User: The target is the chromosomal replication initiator protein DnaA from Listeria.

Target sequence: MQSIEAIWQEALQVVKKNMSKPSYDTWMKSTTAHSLEGNHFIISAPNNFVRDWLEKSYTQFIATILQEITGNTYDVQFIDGEQEEKFEYVTPKNI

Starting nanobody, numbered sequentially like the target: DVQLQASGGGSVQAGGSLRLSCVASQNISRFPILGWYRQVPGSQRERVALIILEKLKYAGSVEGRFTISRDNAKNSIYLQMNNLKPEDSAVYYCRAVNFNTYWGQGTQVTVSS

Advisor: Every structure and outcome here is a computed prediction, with no laboratory measurement behind it.

User: The first variant makes N98D and F99Y in the nanobody's CDR3. Asn98 grazes the target's Asn18 and Phe61, while Phe99 lies against its Tyr58 and Phe61. What happens?

Advisor: The modelled interface improves, and both edits carry forward. Asp98 stays peripheral. Tyr99 keeps the aromatic packing and adds a hydrogen bond to the target's Ser57 backbone, a plausible source of the gain, though the edits are not separated.

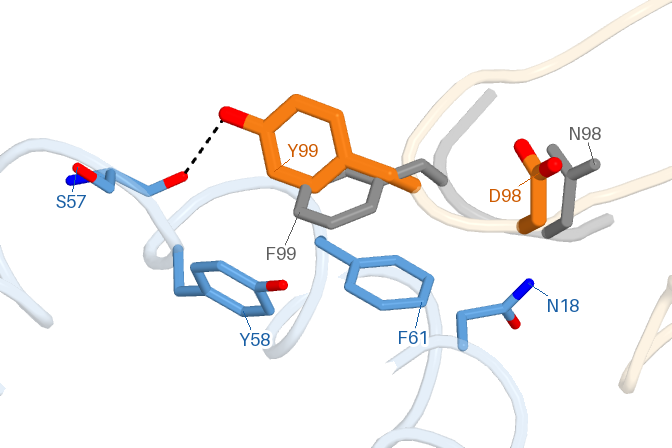
F99Y and N98D near target Asn18, Ser57, Tyr58 and Phe61, with old side chains gray, new ones orange and target residues blue. These views use one predicted model apiece and draw its polar contacts as dashes; the text goes by what most predictions agree on, which may be fewer bonds.

User: What about L50R and V97I? Leu50, in CDR2, rests on the target's Glu68, and Val97 brushes its Phe61 and Thr64.

Advisor: This variant ranks higher and becomes the best design so far. Arg50 forms a salt bridge with Glu68, which the nanobody's Arg47 gives up, and hydrogen-bonds to that glutamate's backbone. The larger Ile97 fits against Thr64 and Glu68. Both charge pairing and fuller packing may help.

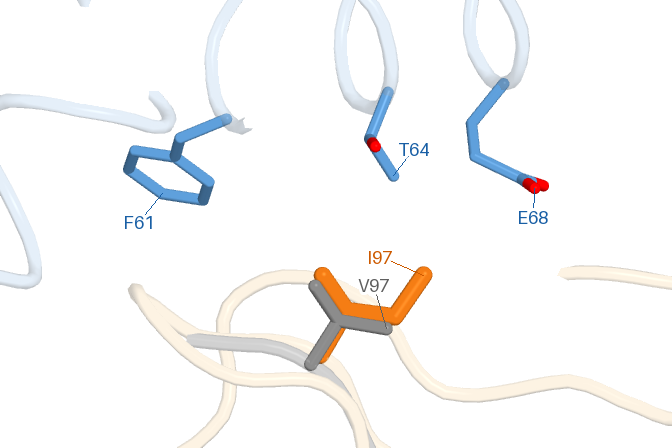
V97I near target Phe61, Thr64 and Glu68.

User: Next come P32V, I33V, R50L and L56I. In CDR1, Pro32 meets the target's Val14, Lys17 and Asn18, and Ile33 its Val14, Ile65 and Glu68. Arg50 holds Glu68, and Leu56 has no consistent contact.

Advisor: Predicted binding is much weaker, so the edits are dropped. Val32 adds the target's Phe61 and Ile56 stays clear, but Val33 only skims Ile65, and Leu50 cannot make arginine's polar bonds. Those losses probably matter, even though the nanobody's Arg47 regains its salt bridge.

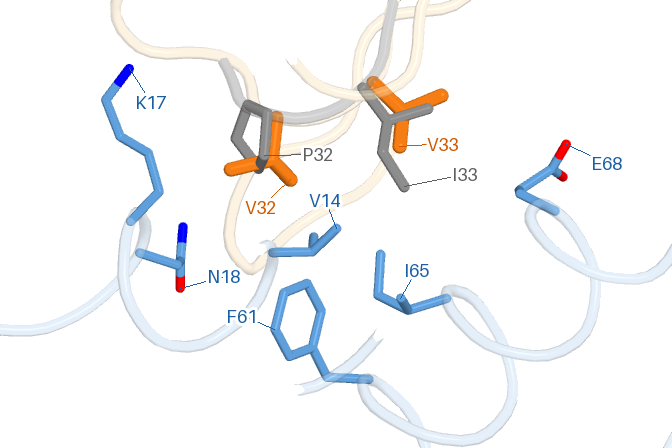
P32V and I33V near target Val14, Lys17, Asn18, Phe61, Ile65 and Glu68.

User: And R30K, K57Y, R95K and Y99W? Arg30 grazes the target's Lys17 and Asn18, Lys57 bonds to its Ile69 backbone, Arg95 pairs with its Glu68, and Tyr99 sits at its Ser57, Tyr58 and Phe61.

Advisor: The set ranks lower and is discarded. Lys30 stays marginal and Lys95 keeps the salt bridge. Tyr57 trades Ile69 for a hydrogen bond to the target's Glu10, and Trp99 still packs but misses Ser57. The lost backbone bonds may contribute.

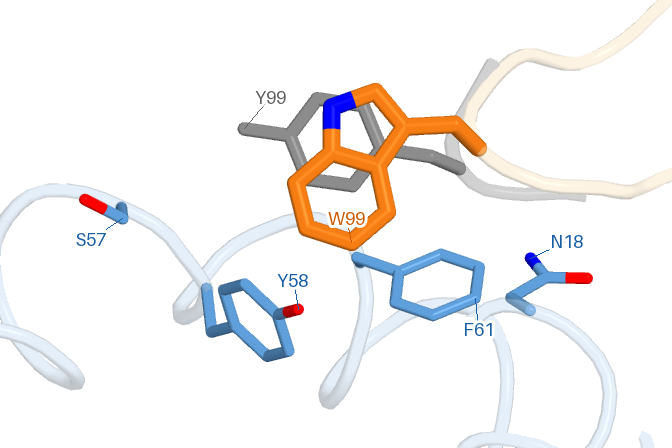
Y99W near target Asn18, Ser57, Tyr58 and Phe61.

User: How do L53S and D98F fare? Leu53 lies across the target's Gln13, Val14 and Lys17, and Asp98 lightly touches its Asn18 and Phe61.

Advisor: They are predicted to be very damaging and are not kept. The nanobody cannot be placed reliably, so new contacts are unknown. Serine may be too small and polar to cover that helix face, although the bulky Phe98 could share the blame.

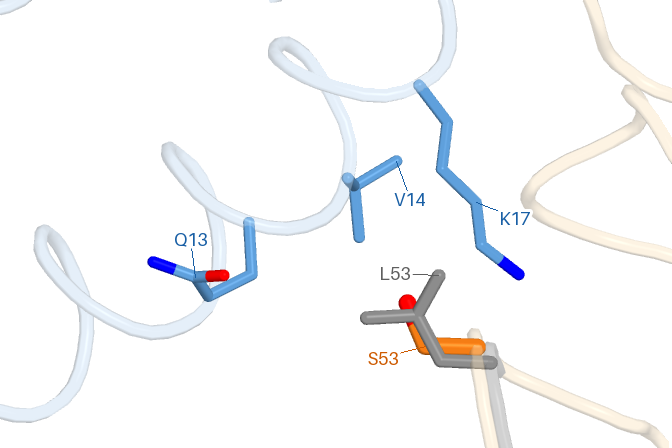
L53S near target Gln13, Val14 and Lys17.

User: Consider P32L, K57L, I97V and Y99I. On the target, Pro32 touches Val14, Lys17 and Asn18, Lys57 bonds to Ile69, Ile97 meets Thr64 and Glu68, and Tyr99 engages Ser57, Tyr58 and Phe61.

Advisor: The modelled interface deteriorates sharply, leaving no trustworthy arrangement, and the best design so far stands. Leu57 and Ile99 cannot make side-chain hydrogen bonds, and Val97 fills less space, but no single cause can be picked out.

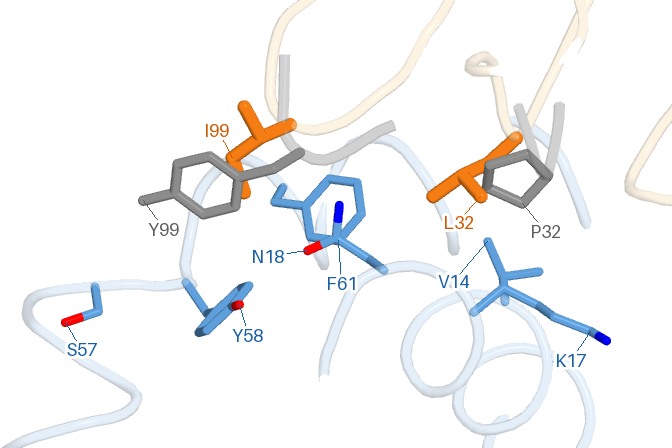
P32L and Y99I near target Val14, Lys17, Asn18, Ser57, Tyr58 and Phe61.

User: What of P32N with R95K? Pro32 rests on the target's Val14, Lys17 and Asn18, and Arg95 pairs with its Glu68.

Advisor: This is expected to be a far weaker binder and is set aside. Asn32 gains hydrogen bonds to Asn18 and the Val14 backbone, and Lys95 keeps the salt bridge, although the nanobody's Ile52 slips off Glu68. These contacts do not explain so large a drop.

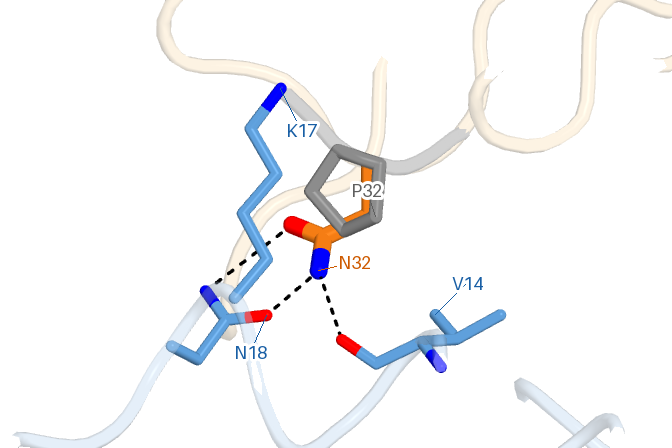
P32N near target Val14, Lys17 and Asn18.

User: Another variant pairs L53E with I97A. Leu53 covers the target's Gln13, Val14 and Lys17, and Ile97 its Thr64 and Glu68.

Advisor: It ranks far lower, without a dependable binding mode, and is dropped. Putting a charge beside Val14 and trimming position 97 to a methyl group probably both cost nonpolar packing.

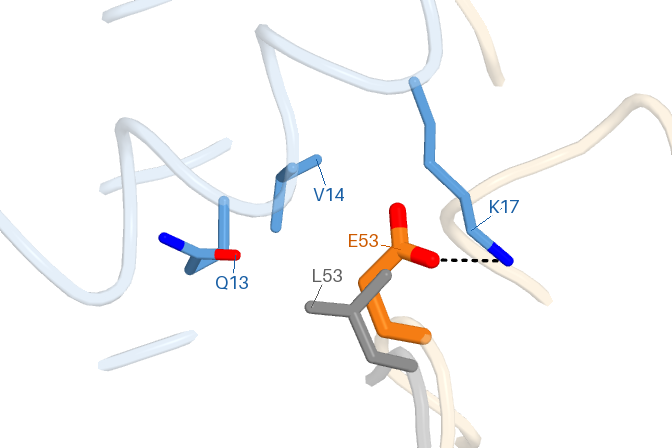
L53E near target Gln13, Val14 and Lys17.

User: Suppose the edits are R30N, R50K, I52L and L53I. On the target, Arg30 skims Lys17 and Asn18, Arg50 holds Glu68, Ile52 lies against Glu68 and Ile69, and Leu53 meets Gln13, Val14 and Lys17.

Advisor: Predicted binding is much weaker, no convincing complex forms, and none is retained. The CDR2 edits preserve charge or hydrophobicity, which suggests that exact shape matters in this loop, though Asn30 cannot be excluded.

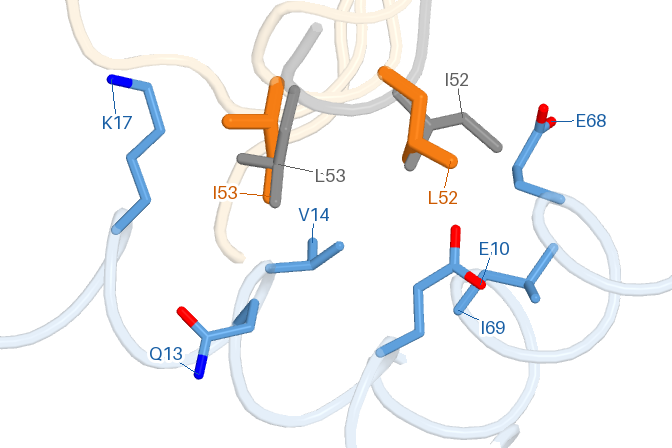
L53I and I52L near target Glu10, Gln13, Val14, Lys17, Glu68 and Ile69.

User: What about S29F, R30D, P32V and L56I? Ser29 bonds through its backbone to the target's Lys17. Arg30 grazes Lys17 and Asn18, Pro32 meets those and Val14, and Leu56 makes no lasting contact.

Advisor: The combination is predicted to be advantageous and becomes the best design so far. Phe29 keeps the backbone bond, while Asp30 and Ile56 have no regular partner. Val32 contacts the target's Val14, Lys17 and Phe61, though the nanobody's Ile33 and Ile97 lose some packing. Reaching Phe61 and removing a positive charge near Lys17 may help. Since P32V and L56I also appeared in a much poorer variant, the accompanying edits evidently matter.

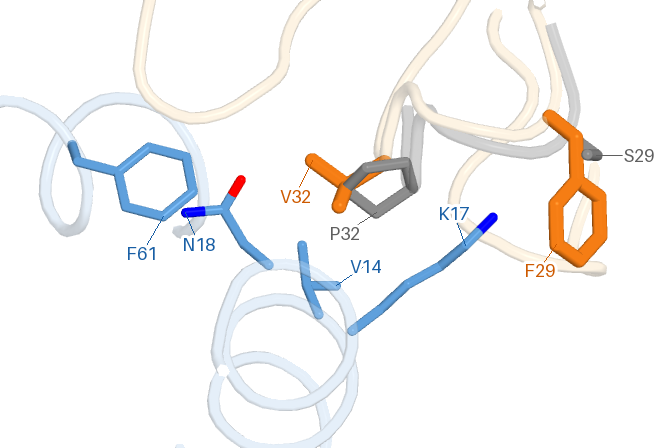
P32V and S29F near target Val14, Lys17, Asn18 and Phe61.

User: From there, what do R95E and Y99K do? Arg95 pairs with the target's Glu68, and Tyr99 bonds to its Ser57 while touching Tyr58 and Phe61.

Advisor: The modelled interface deteriorates greatly, so neither stays. Lys99 preserves tyrosine's contacts, albeit without a ring. Glu95 puts a negative charge beside Glu68, and repulsion replacing attraction is the likelier problem.

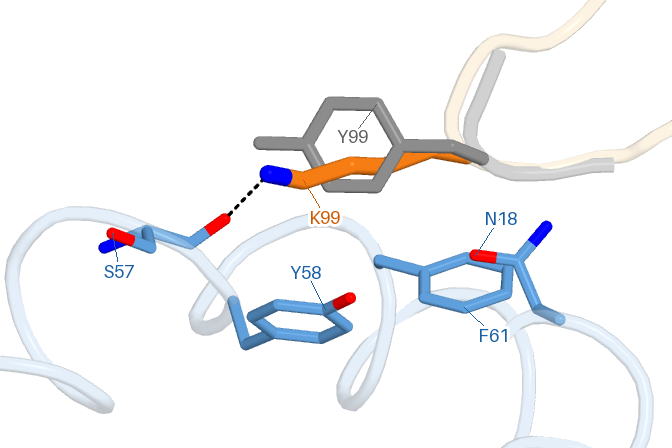
Y99K near target Asn18, Ser57, Tyr58 and Phe61.

User: And I52T with R95G? Ile52 sits against the target's Glu68 and Ile69, and Arg95 forms a salt bridge with Glu68.

Advisor: This variant ranks far lower and is discarded, with its placement uncertain. Threonine offers Ile69 less nonpolar surface and glycine cannot form a salt bridge, so both probably loosen the hold on that helix end.

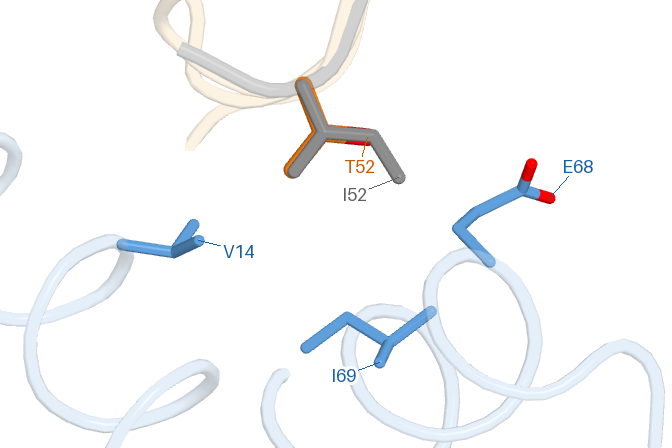
I52T near target Val14, Glu68 and Ile69, with the variant overlaid on the earlier design's pose.

User: Next are R50L and Y99I. Arg50 binds the side chain and backbone of the target's Glu68, and Tyr99 meets its Ser57, Tyr58 and Phe61.

Advisor: A much weaker binder is expected, and the pair is dropped. Both new residues still pack, but the salt bridge and the hydrogen bonds to the Glu68 and Ser57 backbones disappear. Nonpolar contact alone seems insufficient here.

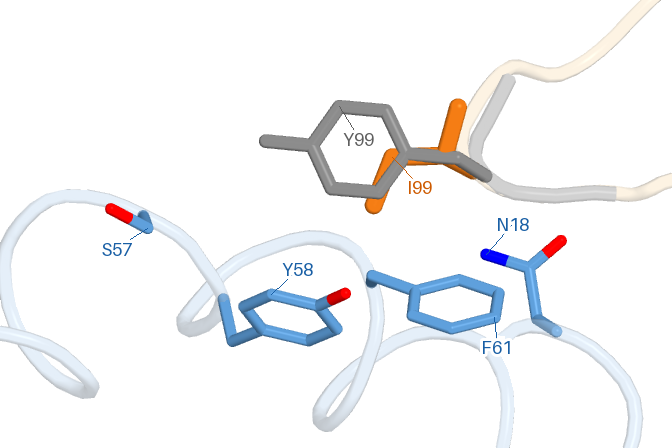
Y99I near target Asn18, Ser57, Tyr58 and Phe61.

User: How about I33V and D98N? Ile33 now leans on the target's Glu68, and Asp98 brushes its Asn18 and Phe61.

Advisor: Predicted binding is weaker, so the best design so far is unchanged. The shorter Val33 only just reaches the target's Ile65 and Glu68, while Asn98 touches what aspartate did. Thinner packing is a plausible cause, but the lost charge could also count.

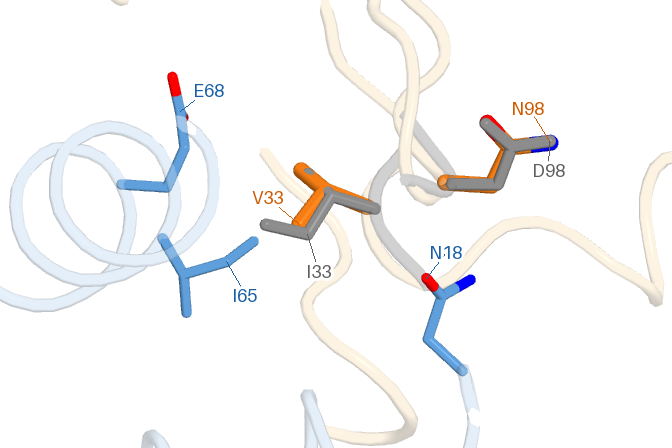
I33V and D98N near target Asn18, Ile65 and Glu68.

User: What happens with F31V and R50L? Phe31 skims the target's Lys17, and Arg50 grips its Glu68.

Advisor: The variant ranks lower and is not kept. Val31 remains marginal, Leu50 hardly reaches Glu68, and the nanobody's Ile52 loses its contact there too. Every variant restoring Leu50 has fared worse, which points toward arginine's polar bonds.

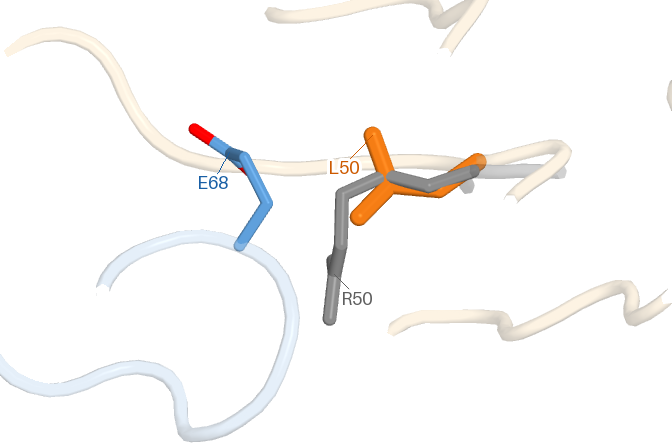
R50L near target Glu68.

User: And R50F with L53E? Arg50 is bonded to the target's Glu68, and Leu53 spans its Gln13, Val14 and Lys17.

Advisor: These edits are predicted to be strongly damaging and are abandoned. Phe50 merely grazes Glu68. Glu53 stays against Val14 and Lys17 but loses Gln13 and forms no salt bridge with the lysine, so its charge apparently earns nothing.

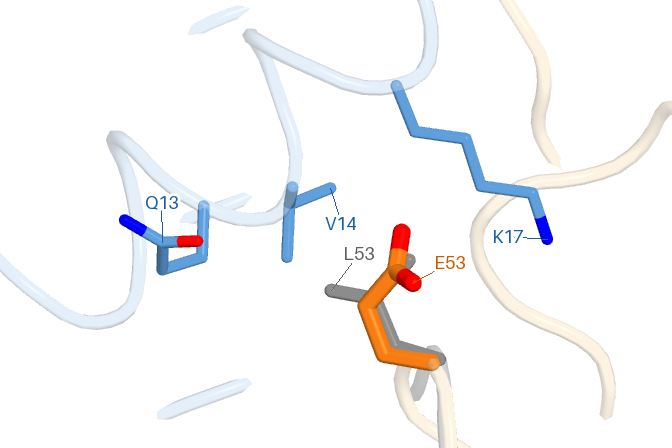
L53E near target Gln13, Val14 and Lys17.

User: What about R95Y and D98Y? Arg95 pairs with the target's Glu68, and Asp98 lightly contacts its Asn18 and Phe61.

Advisor: The modelled interface deteriorates, and neither carries forward. Tyr95 touches and hydrogen-bonds to Glu68, and the backbone of Tyr98 bonds to Asn18. However, the salt bridge goes, as does the bond from the nanobody's Tyr37 to Glu68. The new neutral contacts probably cannot compensate.

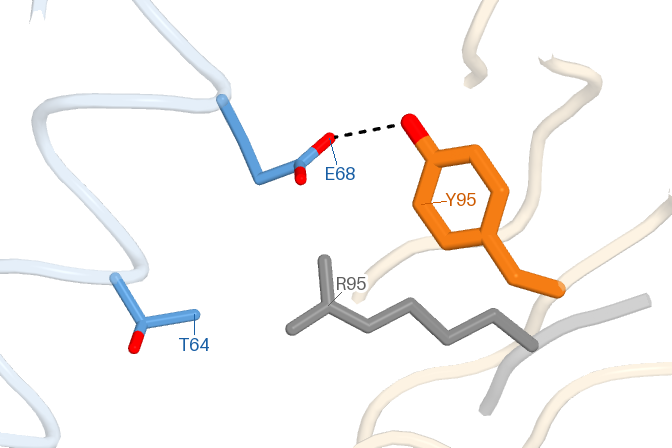
R95Y near target Thr64 and Glu68.

User: Consider F29W, F31I, I52D and Y99F. On the target, Lys17 bonds to Phe29's backbone and grazes Phe31, Glu68 and Ile69 meet Ile52, and Ser57, Tyr58 and Phe61 meet Tyr99.

Advisor: Predicted binding is far weaker, with no reliable placement, so these are dropped. Asp52 would bring a negative charge toward Glu68 and the nonpolar Ile69, and Phe99 lacks the hydroxyl for Ser57. Either could contribute, as could the CDR1 edits.

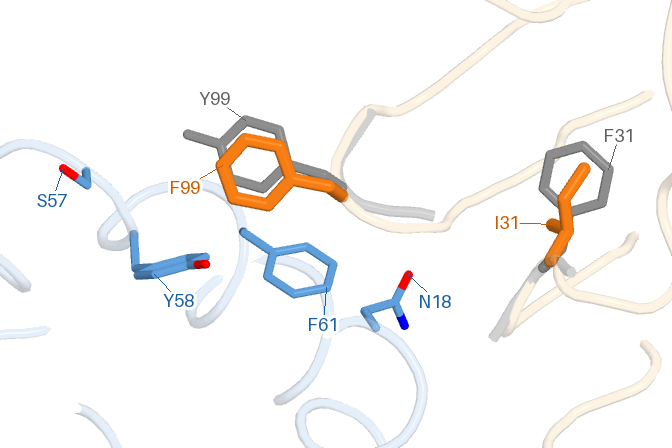
Y99F and F31I near target Asn18, Ser57, Tyr58 and Phe61.

User: Which design is best overall, and what does this target want?

Advisor: The best carries S29F, R30D, P32V, L50R, L56I, V97I, N98D and F99Y. It ranks far above the start, with moderate confidence in its predicted interface.

Final sequence: DVQLQASGGGSVQAGGSLRLSCVASQNIFDFVILGWYRQVPGSQRERVARIILEKIKYAGSVEGRFTISRDNAKNSIYLQMNNLKPEDSAVYYCRAIDYNTYWGQGTQVTVSS

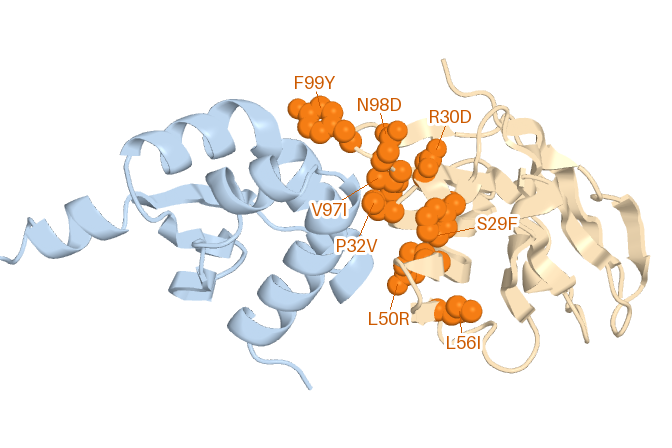
The whole final complex, with the target pale blue, the nanobody pale orange and side chains that differ from the start as orange spheres.

Edits always came in groups, so preferences at single positions are inferences. The predictions favor surrounding the target's Glu68 with positive charge and hydrogen-bond donors, supplied by the nanobody's Arg50 and Arg95 and its framework Tyr37 and Arg47. Its Lys55 pairs with the target's Glu10, and its Lys57 bonds to the target's Ile69 backbone.

They also favor well-fitted nonpolar side chains: Ile52 against the target's Glu68 and Ile69, Leu53 and Val32 around its Val14 and Lys17, and isoleucine rather than smaller residues at nanobody positions 33 and 97. Tyrosine suits position 99, offering a ring to the target's Tyr58 and Phe61 and a hydroxyl to its Ser57 backbone.

The predictions argue against acidic residues close to the target's Glu68, polar replacements at nanobody positions 52 and 53, and giving up Arg50 or Arg95, even for lysine.